Our target is the prophage CP4-57 regulatory protein AlpA, from Pseudomonadota: MANNFSNFGKLPIGGYIRQSQLIPDIVPFSSATLWRKVKTGEFPAPVKLSERITAWEVNAVREWLDSRKGA

Our starting binder is a nanobody, numbered sequentially along its chain: QVQLVESGGGLVQAGGSLRLSCAASRSDINIIIMGWYRQAPGKQRELVADILDDGNPLYADSVKGRFTIARDNAKNTAYLQMNSLKPEDTAVYYCNALILERGPYELWGQGTQVTVSS

A model of the two together, with the target as the first chain:
């Protein structure tokens, strides 16, 4: 299993992460870049886990990060 | 259902000003991004400006320094102040929003005509 320290070293094995856990530590986006990429489909969309909790599925983020290695 | 209600377009002389407004029909929704695209005859729709719910704006290069976008989150309303208008700004201006409910989705307004005469 390849380990990309700059991207995967802070990504949990599974579950969900919120925006504050995701940027800038896991993906180097500003909040503005994150949401504009979600809008265009360039980054995975989050889901609401509850009325006040919006989060990204870790596996979707991992898949996105993996696609960057081949680009 | 949510609708974007647009206002403020019209005819203006070059060098003049207009202010566009776009209000969501509900105030109890989470709108992440609000903004405007425009489409002139024979051209593709292009981003003019947008603004995140934290107030972070983005402008097309062609409007920087002339246009200002702002939003009032309590009213779910965005405003586009258009100063120093040029004939090349003539277009239909479409309000656009990224709304987050269960997941994110886009919503478009009906468009408003802005005509700048020389």
């Amino acid at each position: 299993m390849a380990n990309n320290f700059s991207n995967f070293g802070k990504l949990p094995i599974g579950g969900y992460i919120r925006q504050s856990q995701l940027i800038p530590d896991i993906v180097p986006f500003s909040s503005a870049t994150l949401w504009r990429k979600v809008k265009t489909g360039e980054f995975p969309a989050p889901v609401k886990l509850s009325e006040r909790i919006t989060a990204w599925e870790v596996n979707a983020v991992r898949e996105w990060l993996d696609s960057r290695k081949g680009a | 259902q949510v609708q974007l209600v647009e206002s403020g377009g019209g005819l203006v002389q070059a060098g003049g000003s207009l202010r566009l407004s776009c209000a969501a029909s509900r105030s109890d929704i989470n709108i992440i991004i609000m903004g405007w695209y425009r489409q002139a005859p024979g051209k593709q729709r292009e981003l003019v400006a947008d603004i995140l719910d934290d107030g972070n704006p983005l402008y097309a290069d062609s409007v920087k320094g002339r246009f200002t976008i702002a939003r009032d989150n309590a009213k779910n309303t965005a405003y586009l102040q258009m100063n120093s208008l040029k004939p090349e700004d003539t277009a239909v201006y479409y309000c656009n929003a990224l709304i987050l409910e269960r997941g994110p989705y886009e919503l478009w307004g009906q468009g408003t005509q802005v005509t700048v005469s020389s």

The site centres on a helical surface of AlpA bearing Ala32, Trp35, Arg36, Val38 and Lys39. Nearby are Ala45 and Pro46 in a loop, and Lys48 and Thr54 in strands. All the structures and shifts in binding we discuss come from computation, not measurement. Every substitution is in the nanobody.

## Trial 1: Ile33Leu/Arg102Leu

Ile33, in CDR1, rests against AlpA's Trp35, Arg36 and Lys39, while Arg102, in CDR3, hydrogen-bonds backbone to backbone with its Lys48. With leucine at both positions, the variant ranks far lower than the start. It cannot be placed reliably on the target, so we have no contacts to explain why.

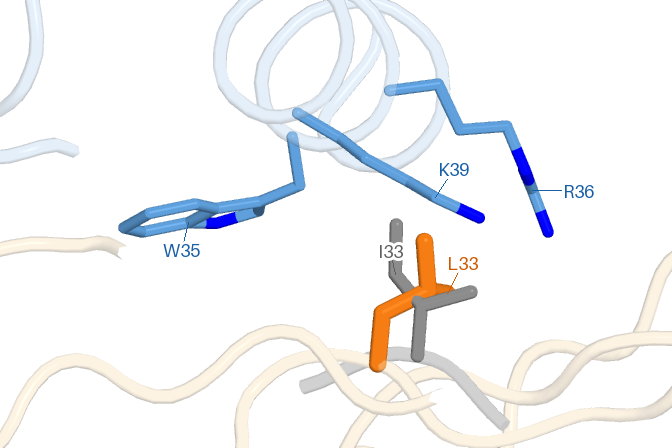
Ile33Leu beside AlpA's Trp35, Arg36 and Lys39, with the old side chain gray, the new one orange and target residues blue. Each close-up shows one of several predicted models, with close polar atoms joined by dashes; the discussion ignores those that don't recur across predictions.

## Trial 2: Leu98Gln/Pro104Gly

Within CDR3, Leu98 touches the target's Lys39, and Pro104 meets its Val38, Ala45 and Pro46. The modelled interface deteriorates sharply, leaving no trustworthy arrangement. Glutamine adds polarity and glycine adds flexibility, and either might unsettle the loop.

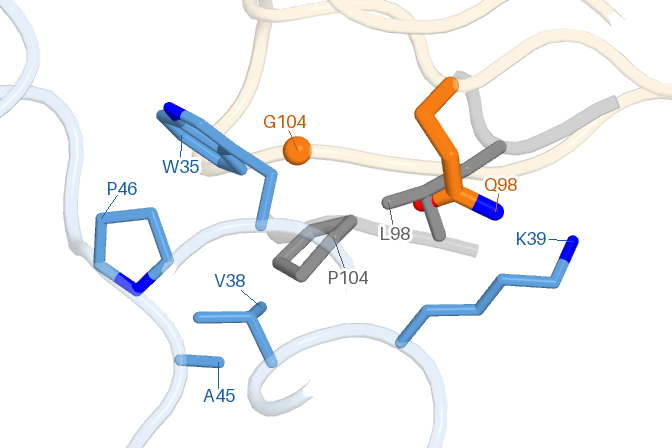
Leu98Gln/Pro104Gly near AlpA's Val38, Lys39, Ala45 and Pro46.

## Trial 3: Ile32Phe/Glu106Gln

Ile32 of CDR1 lies against AlpA's Trp35, and Glu106 of CDR3 leans on its Lys39 and forms a salt bridge there. This pair scores far below the start. Its position is uncertain, but glutamine cannot supply the negative charge, and phenylalanine may be too bulky.

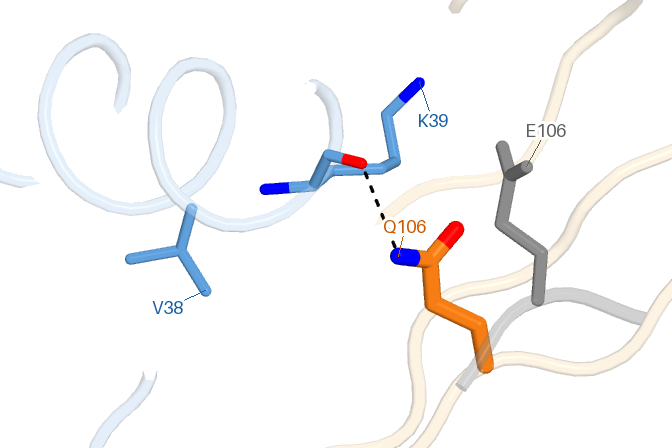
Glu106Gln with the target's Val38 and Lys39.

## Trial 4: Ile33Val/Leu98Tyr

Here Ile33, spanning AlpA's Trp35, Arg36 and Lys39, shrinks, while Leu98, beside that lysine, grows. The design ranks lower. Val33 reaches only Lys39, and although Tyr98 adds the target's Val38, the binder's Pro104 and Glu106 both lose packing. Those losses plausibly outweigh the gain.

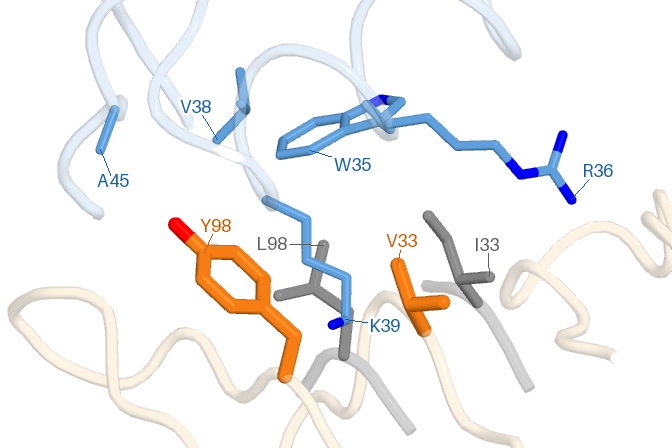
Ile33Val/Leu98Tyr among AlpA's Trp35, Arg36, Val38 and Lys39.

## Trial 5: Ile33Leu/Arg102Asp

We return to Ile33, on the target's Trp35, Arg36 and Lys39, and Arg102, bonded to its Lys48 backbone. These substitutions are expected to reduce affinity greatly. Leu33 loses Trp35, and Asp102 finds no lasting contact. Since valine also misses Trp35, isoleucine's shape may matter, though neither replacement is tested alone.

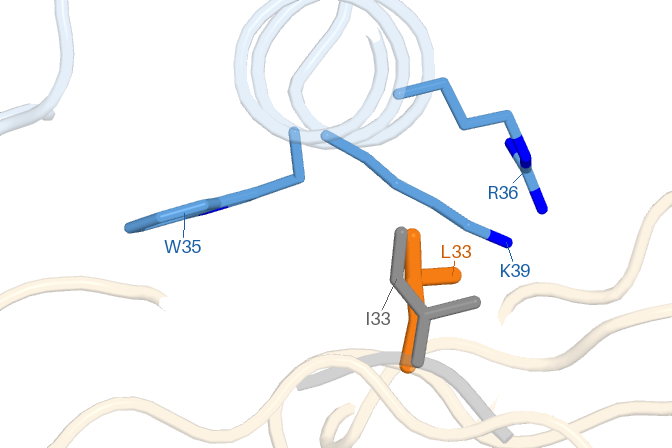
Ile33Leu facing the target's Trp35, Arg36 and Lys39.

## Trial 6: Leu58Tyr/Arg102Met

Leu58, in CDR2, sits against AlpA's Arg36, and Arg102 makes that same backbone bond to Lys48. The result scores below the start. Met102 preserves the bond, which needs no particular side chain, but Tyr58 only grazes Arg36, suggesting that the ring fits poorly.

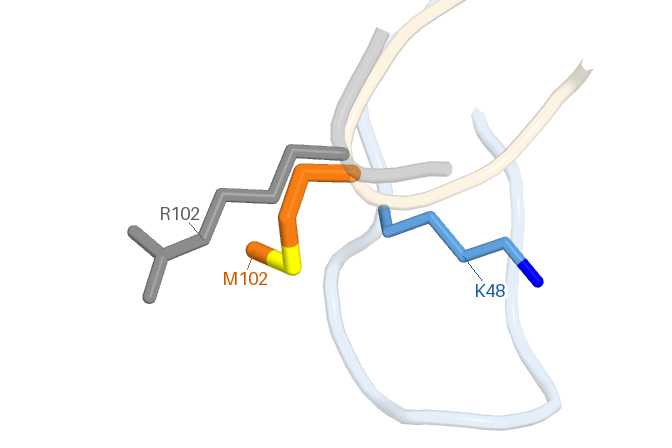
Arg102Met next to AlpA's Lys48.

## Trial 7: Ile32Trp/Leu98Met

Ile32 contacts the target's Trp35 and Leu98 its Lys39, and both replacements remain hydrophobic. The variant ranks much lower. Without a dependable placement, we can only suspect that tryptophan's bulk or methionine's flexibility spoils the fit.

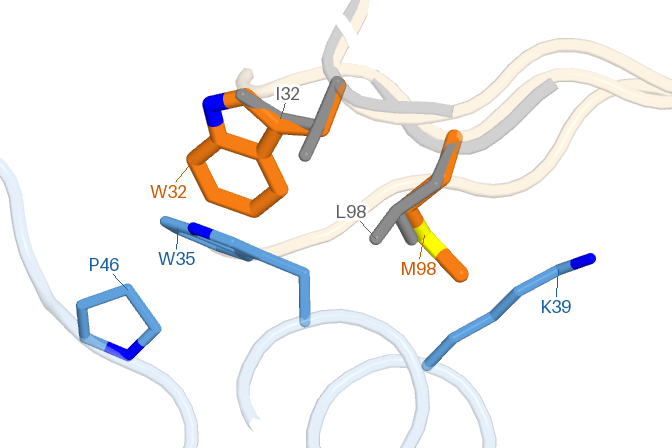
Ile32Trp/Leu98Met laid onto the earlier design's pose, near AlpA's Trp35, Lys39 and Pro46.

## Trial 8: Leu58Ile/Leu98Ile

Now take the leucines touching AlpA's Arg36 and Lys39, respectively, and swap each for its isomer. The modelled interface deteriorates severely, and no convincing complex emerges. Isoleucine branches closer to the backbone, which perhaps one or both positions cannot accommodate.

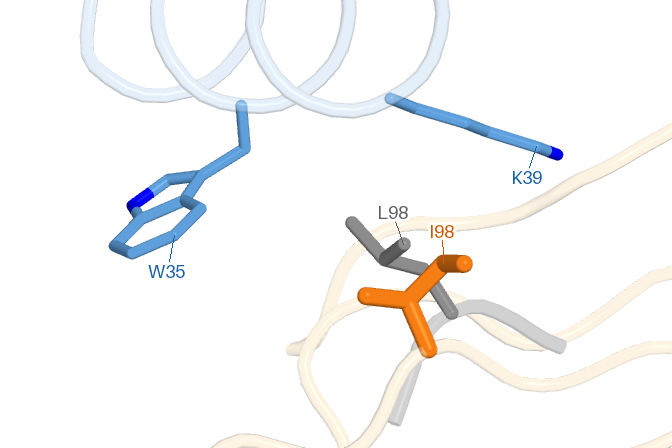
Leu98Ile alongside the target's Trp35 and Lys39.

## Trial 9: Asn56Phe/Glu106Asp

Asn56, in CDR2, makes a backbone hydrogen bond to AlpA's Arg36, while Glu106 lies along its Lys39 in a salt bridge. This design scores below the start. Phe56 keeps the bond and adds the target's Ala32. Asp106 keeps the bridge but loses the packing, and framework Tyr37 loses its hydrogen bond to Lys39. These contacts do not settle which substitution is responsible.

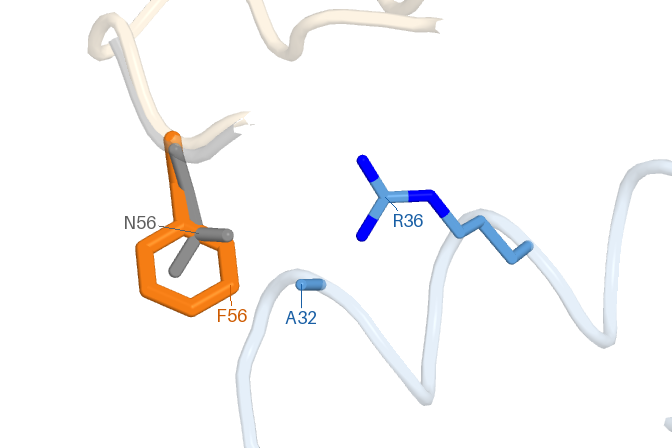
Asn56Phe by AlpA's Ala32 and Arg36.

## Trial 10: Asp50Lys/Asn56Ala

Both CDR2 residues engage the target's Arg36, Asp50 by a salt bridge and Asn56 by a backbone hydrogen bond. Replacing them is expected to reduce affinity substantially, so we still keep the starting design. The geometry is unresolved, but repulsion between the new lysine and Arg36 is a likely contributor.

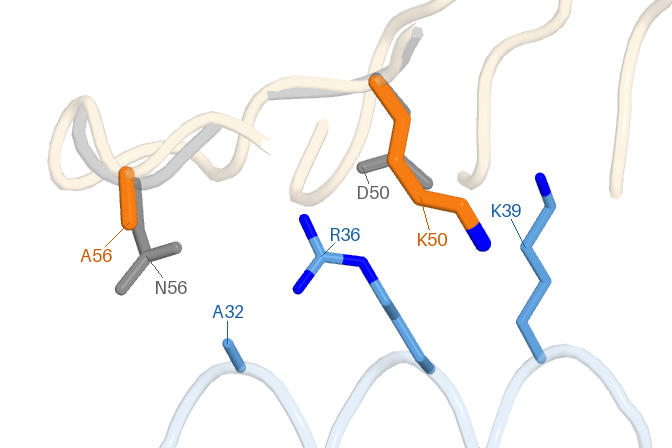
Asp50Lys/Asn56Ala superimposed on the earlier design's pose, with AlpA's Ala32, Arg36 and Lys39.

## Trial 11: Leu58Gln/Leu98Phe

Leu58, against AlpA's Arg36, turns polar, and Leu98, against its Lys39, turns aromatic. The modelled interface improves, and this becomes the best design so far.

Gln58 stays on Arg36, and Phe98 covers the target's Val38 as well as Lys39. CDR3 contacts shift: Leu100 gains AlpA's Trp35 and Pro46, Pro104 leaves Val38 and Pro46, and Arg102 loses its backbone bond. Broader hydrophobic cover on the helix may help, though we cannot credit either substitution alone.

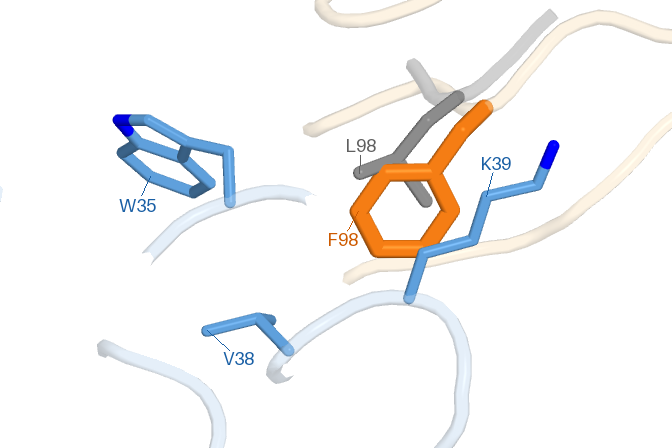
Leu98Phe with AlpA's Trp35, Val38 and Lys39.

## Trial 12: Asp50Glu/Pro57Ala

Carrying Gln58 and Phe98 forward, we look at CDR2, where Asp50 bridges to AlpA's Arg36 and Pro57 just brushes it. The variant ranks far below the best design so far. Glu50 retains the salt bridge, Ala57 has no stable contact, and Leu100 loses the target's Pro46. A longer acid or a loosened backbone might displace the binder, but the contacts hardly explain so large a drop.

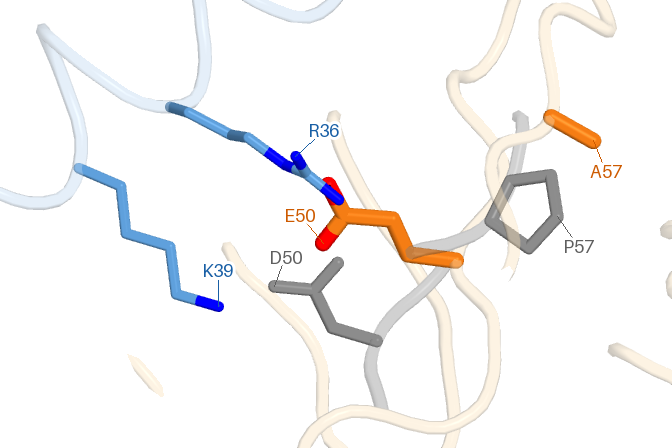
Asp50Glu/Pro57Ala near the target's Arg36 and Lys39.

## Trial 13: Pro104Val/Glu106Asp

Pro104 now touches only AlpA's Ala45, while Glu106 still lies against its Lys39 and pairs with the charge. This combination scores above the best design so far and takes its place.

Val104 meets the target's Val38, and Asp106 holds the salt bridge. Tyr37 again loses its hydrogen bond, and Leu100 gives up AlpA's Trp35 and Pro46, so those contacts appear dispensable. Valine against valine may supply the gain, but Asp106's earlier appearance had a different partner and background, so it isolates nothing.

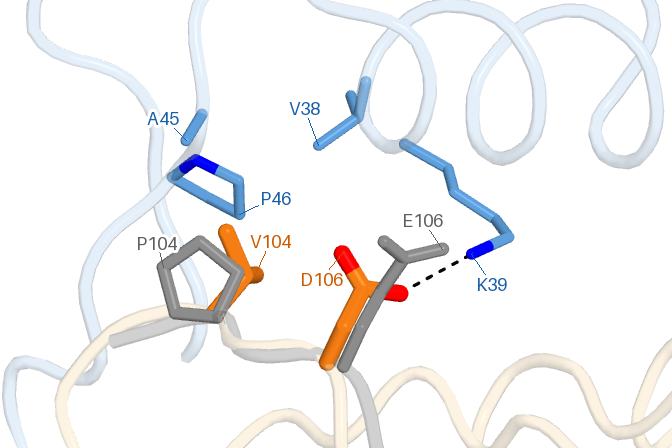
Pro104Val/Glu106Asp beside AlpA's Val38, Lys39, Ala45 and Pro46.

## Trial 14: Ile32Phe/Pro57Trp

With Val104 and Asp106 also in place, aromatic rings replace Ile32, on the target's Trp35, and Pro57, at the fringe of its Arg36. The modelled interface deteriorates markedly. Phe32 still meets Trp35 and Trp57 skims Arg36, so the contacts offer no explanation. Crowding or the loss of proline's rigidity could be responsible.

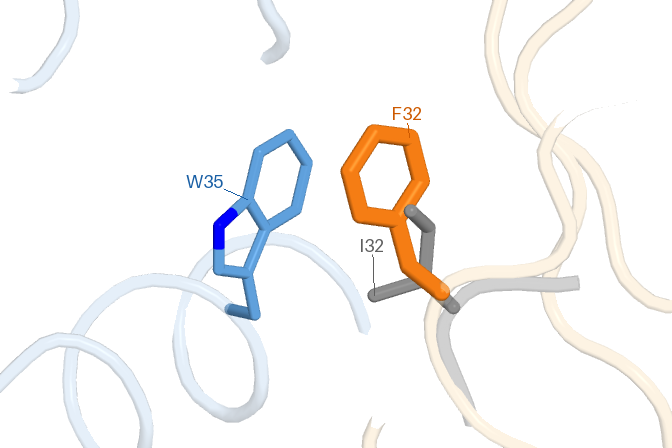
Ile32Phe at AlpA's Trp35.

## Trial 15: Phe98Tyr/Leu100Glu

In CDR3, Phe98 covers AlpA's Val38 and Lys39, and Leu100 rests on its Thr54. The design scores far below the best design so far. Yet Tyr98 keeps both contacts, and Glu100 lies against the target's Lys48, forms a salt bridge with it and hydrogen-bonds to Thr54. Val104, however, loses Val38. Stripping water from the new polar groups may cost more than these bonds repay.

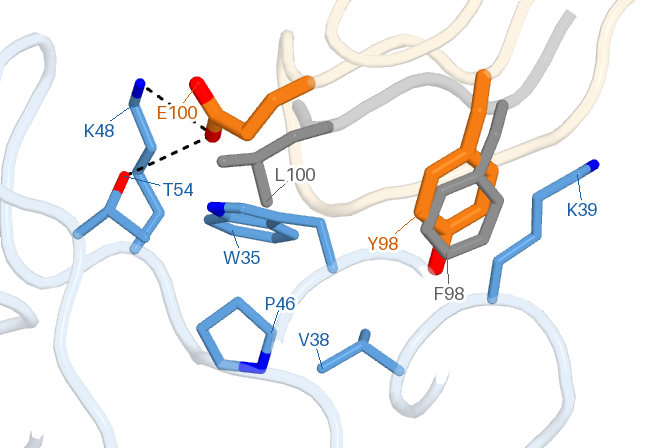
Phe98Tyr/Leu100Glu among the target's Val38, Lys39, Lys48 and Thr54.

## Trial 16: Pro57Thr/Gln58Asn

Pro57 makes glancing contact with AlpA's Arg36, and Gln58 sits against it. The variant ranks about level with the best design so far, which we keep. Both new residues only brush Arg36, suggesting that neither the proline nor close packing here is essential.

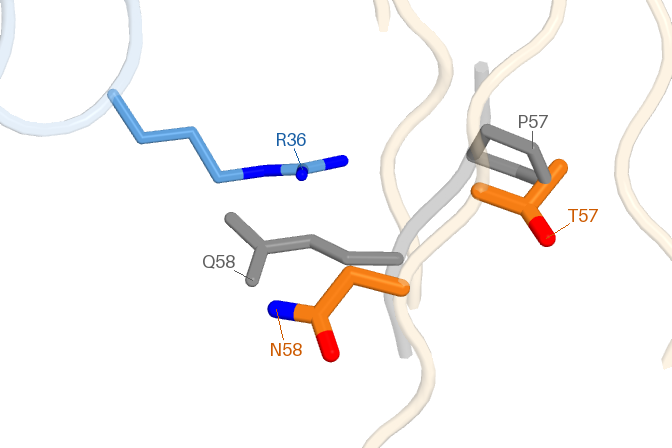
Pro57Thr/Gln58Asn around AlpA's Arg36.

## What AlpA asks of a binder

The best design overall carries Leu58Gln/Leu98Phe/Pro104Val/Glu106Asp: QVQLVESGGGLVQAGGSLRLSCAASRSDINIIIMGWYRQAPGKQRELVADILDDGNPQYADSVKGRFTIARDNAKNTAYLQMNSLKPEDTAVYYCNAFILERGVYDLWGQGTQVTVSS

It ranks higher than the start, and its interface is predicted with moderate confidence.

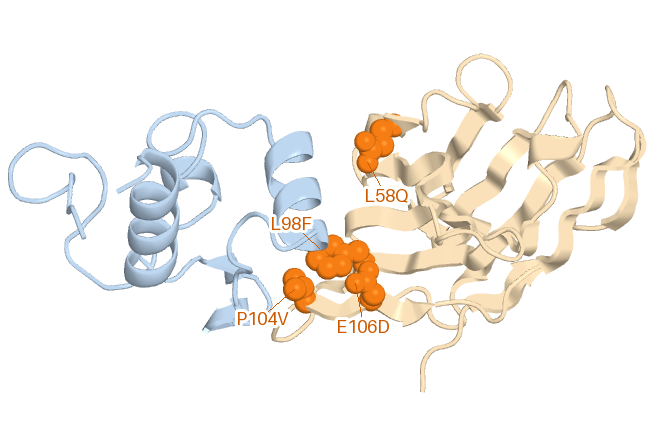
The final complex, with AlpA pale blue, the nanobody pale orange and the side chains that differ from the start as orange spheres.

The predictions favor giving each of the helix's basic residues, Arg36 and Lys39, an acidic partner with packing and hydrogen bonds around it. For Arg36, the binder supplies Asp50, supported by Leu52, Asn56 and Gln58. For Lys39, it supplies Asp106 and a hydrogen bond from Asn96.

They also favor closely fitted hydrophobic side chains: the binder's Ile32 and Ile33 on AlpA's Trp35, Phe98 across its Val38 and Lys39, Val104 on its Val38, and Leu100 on its Thr54. Binder positions 57 and 58 tolerate small polar residues.

Because substitutions come in pairs, the cautions are provisional. In the binder, the predictions favor avoiding aromatic bulk at 32, reshaping Ile33, lengthening or reversing the acid at 50, neutralizing 106, and putting polar groups at 98 or 100, even when a new salt bridge is on offer.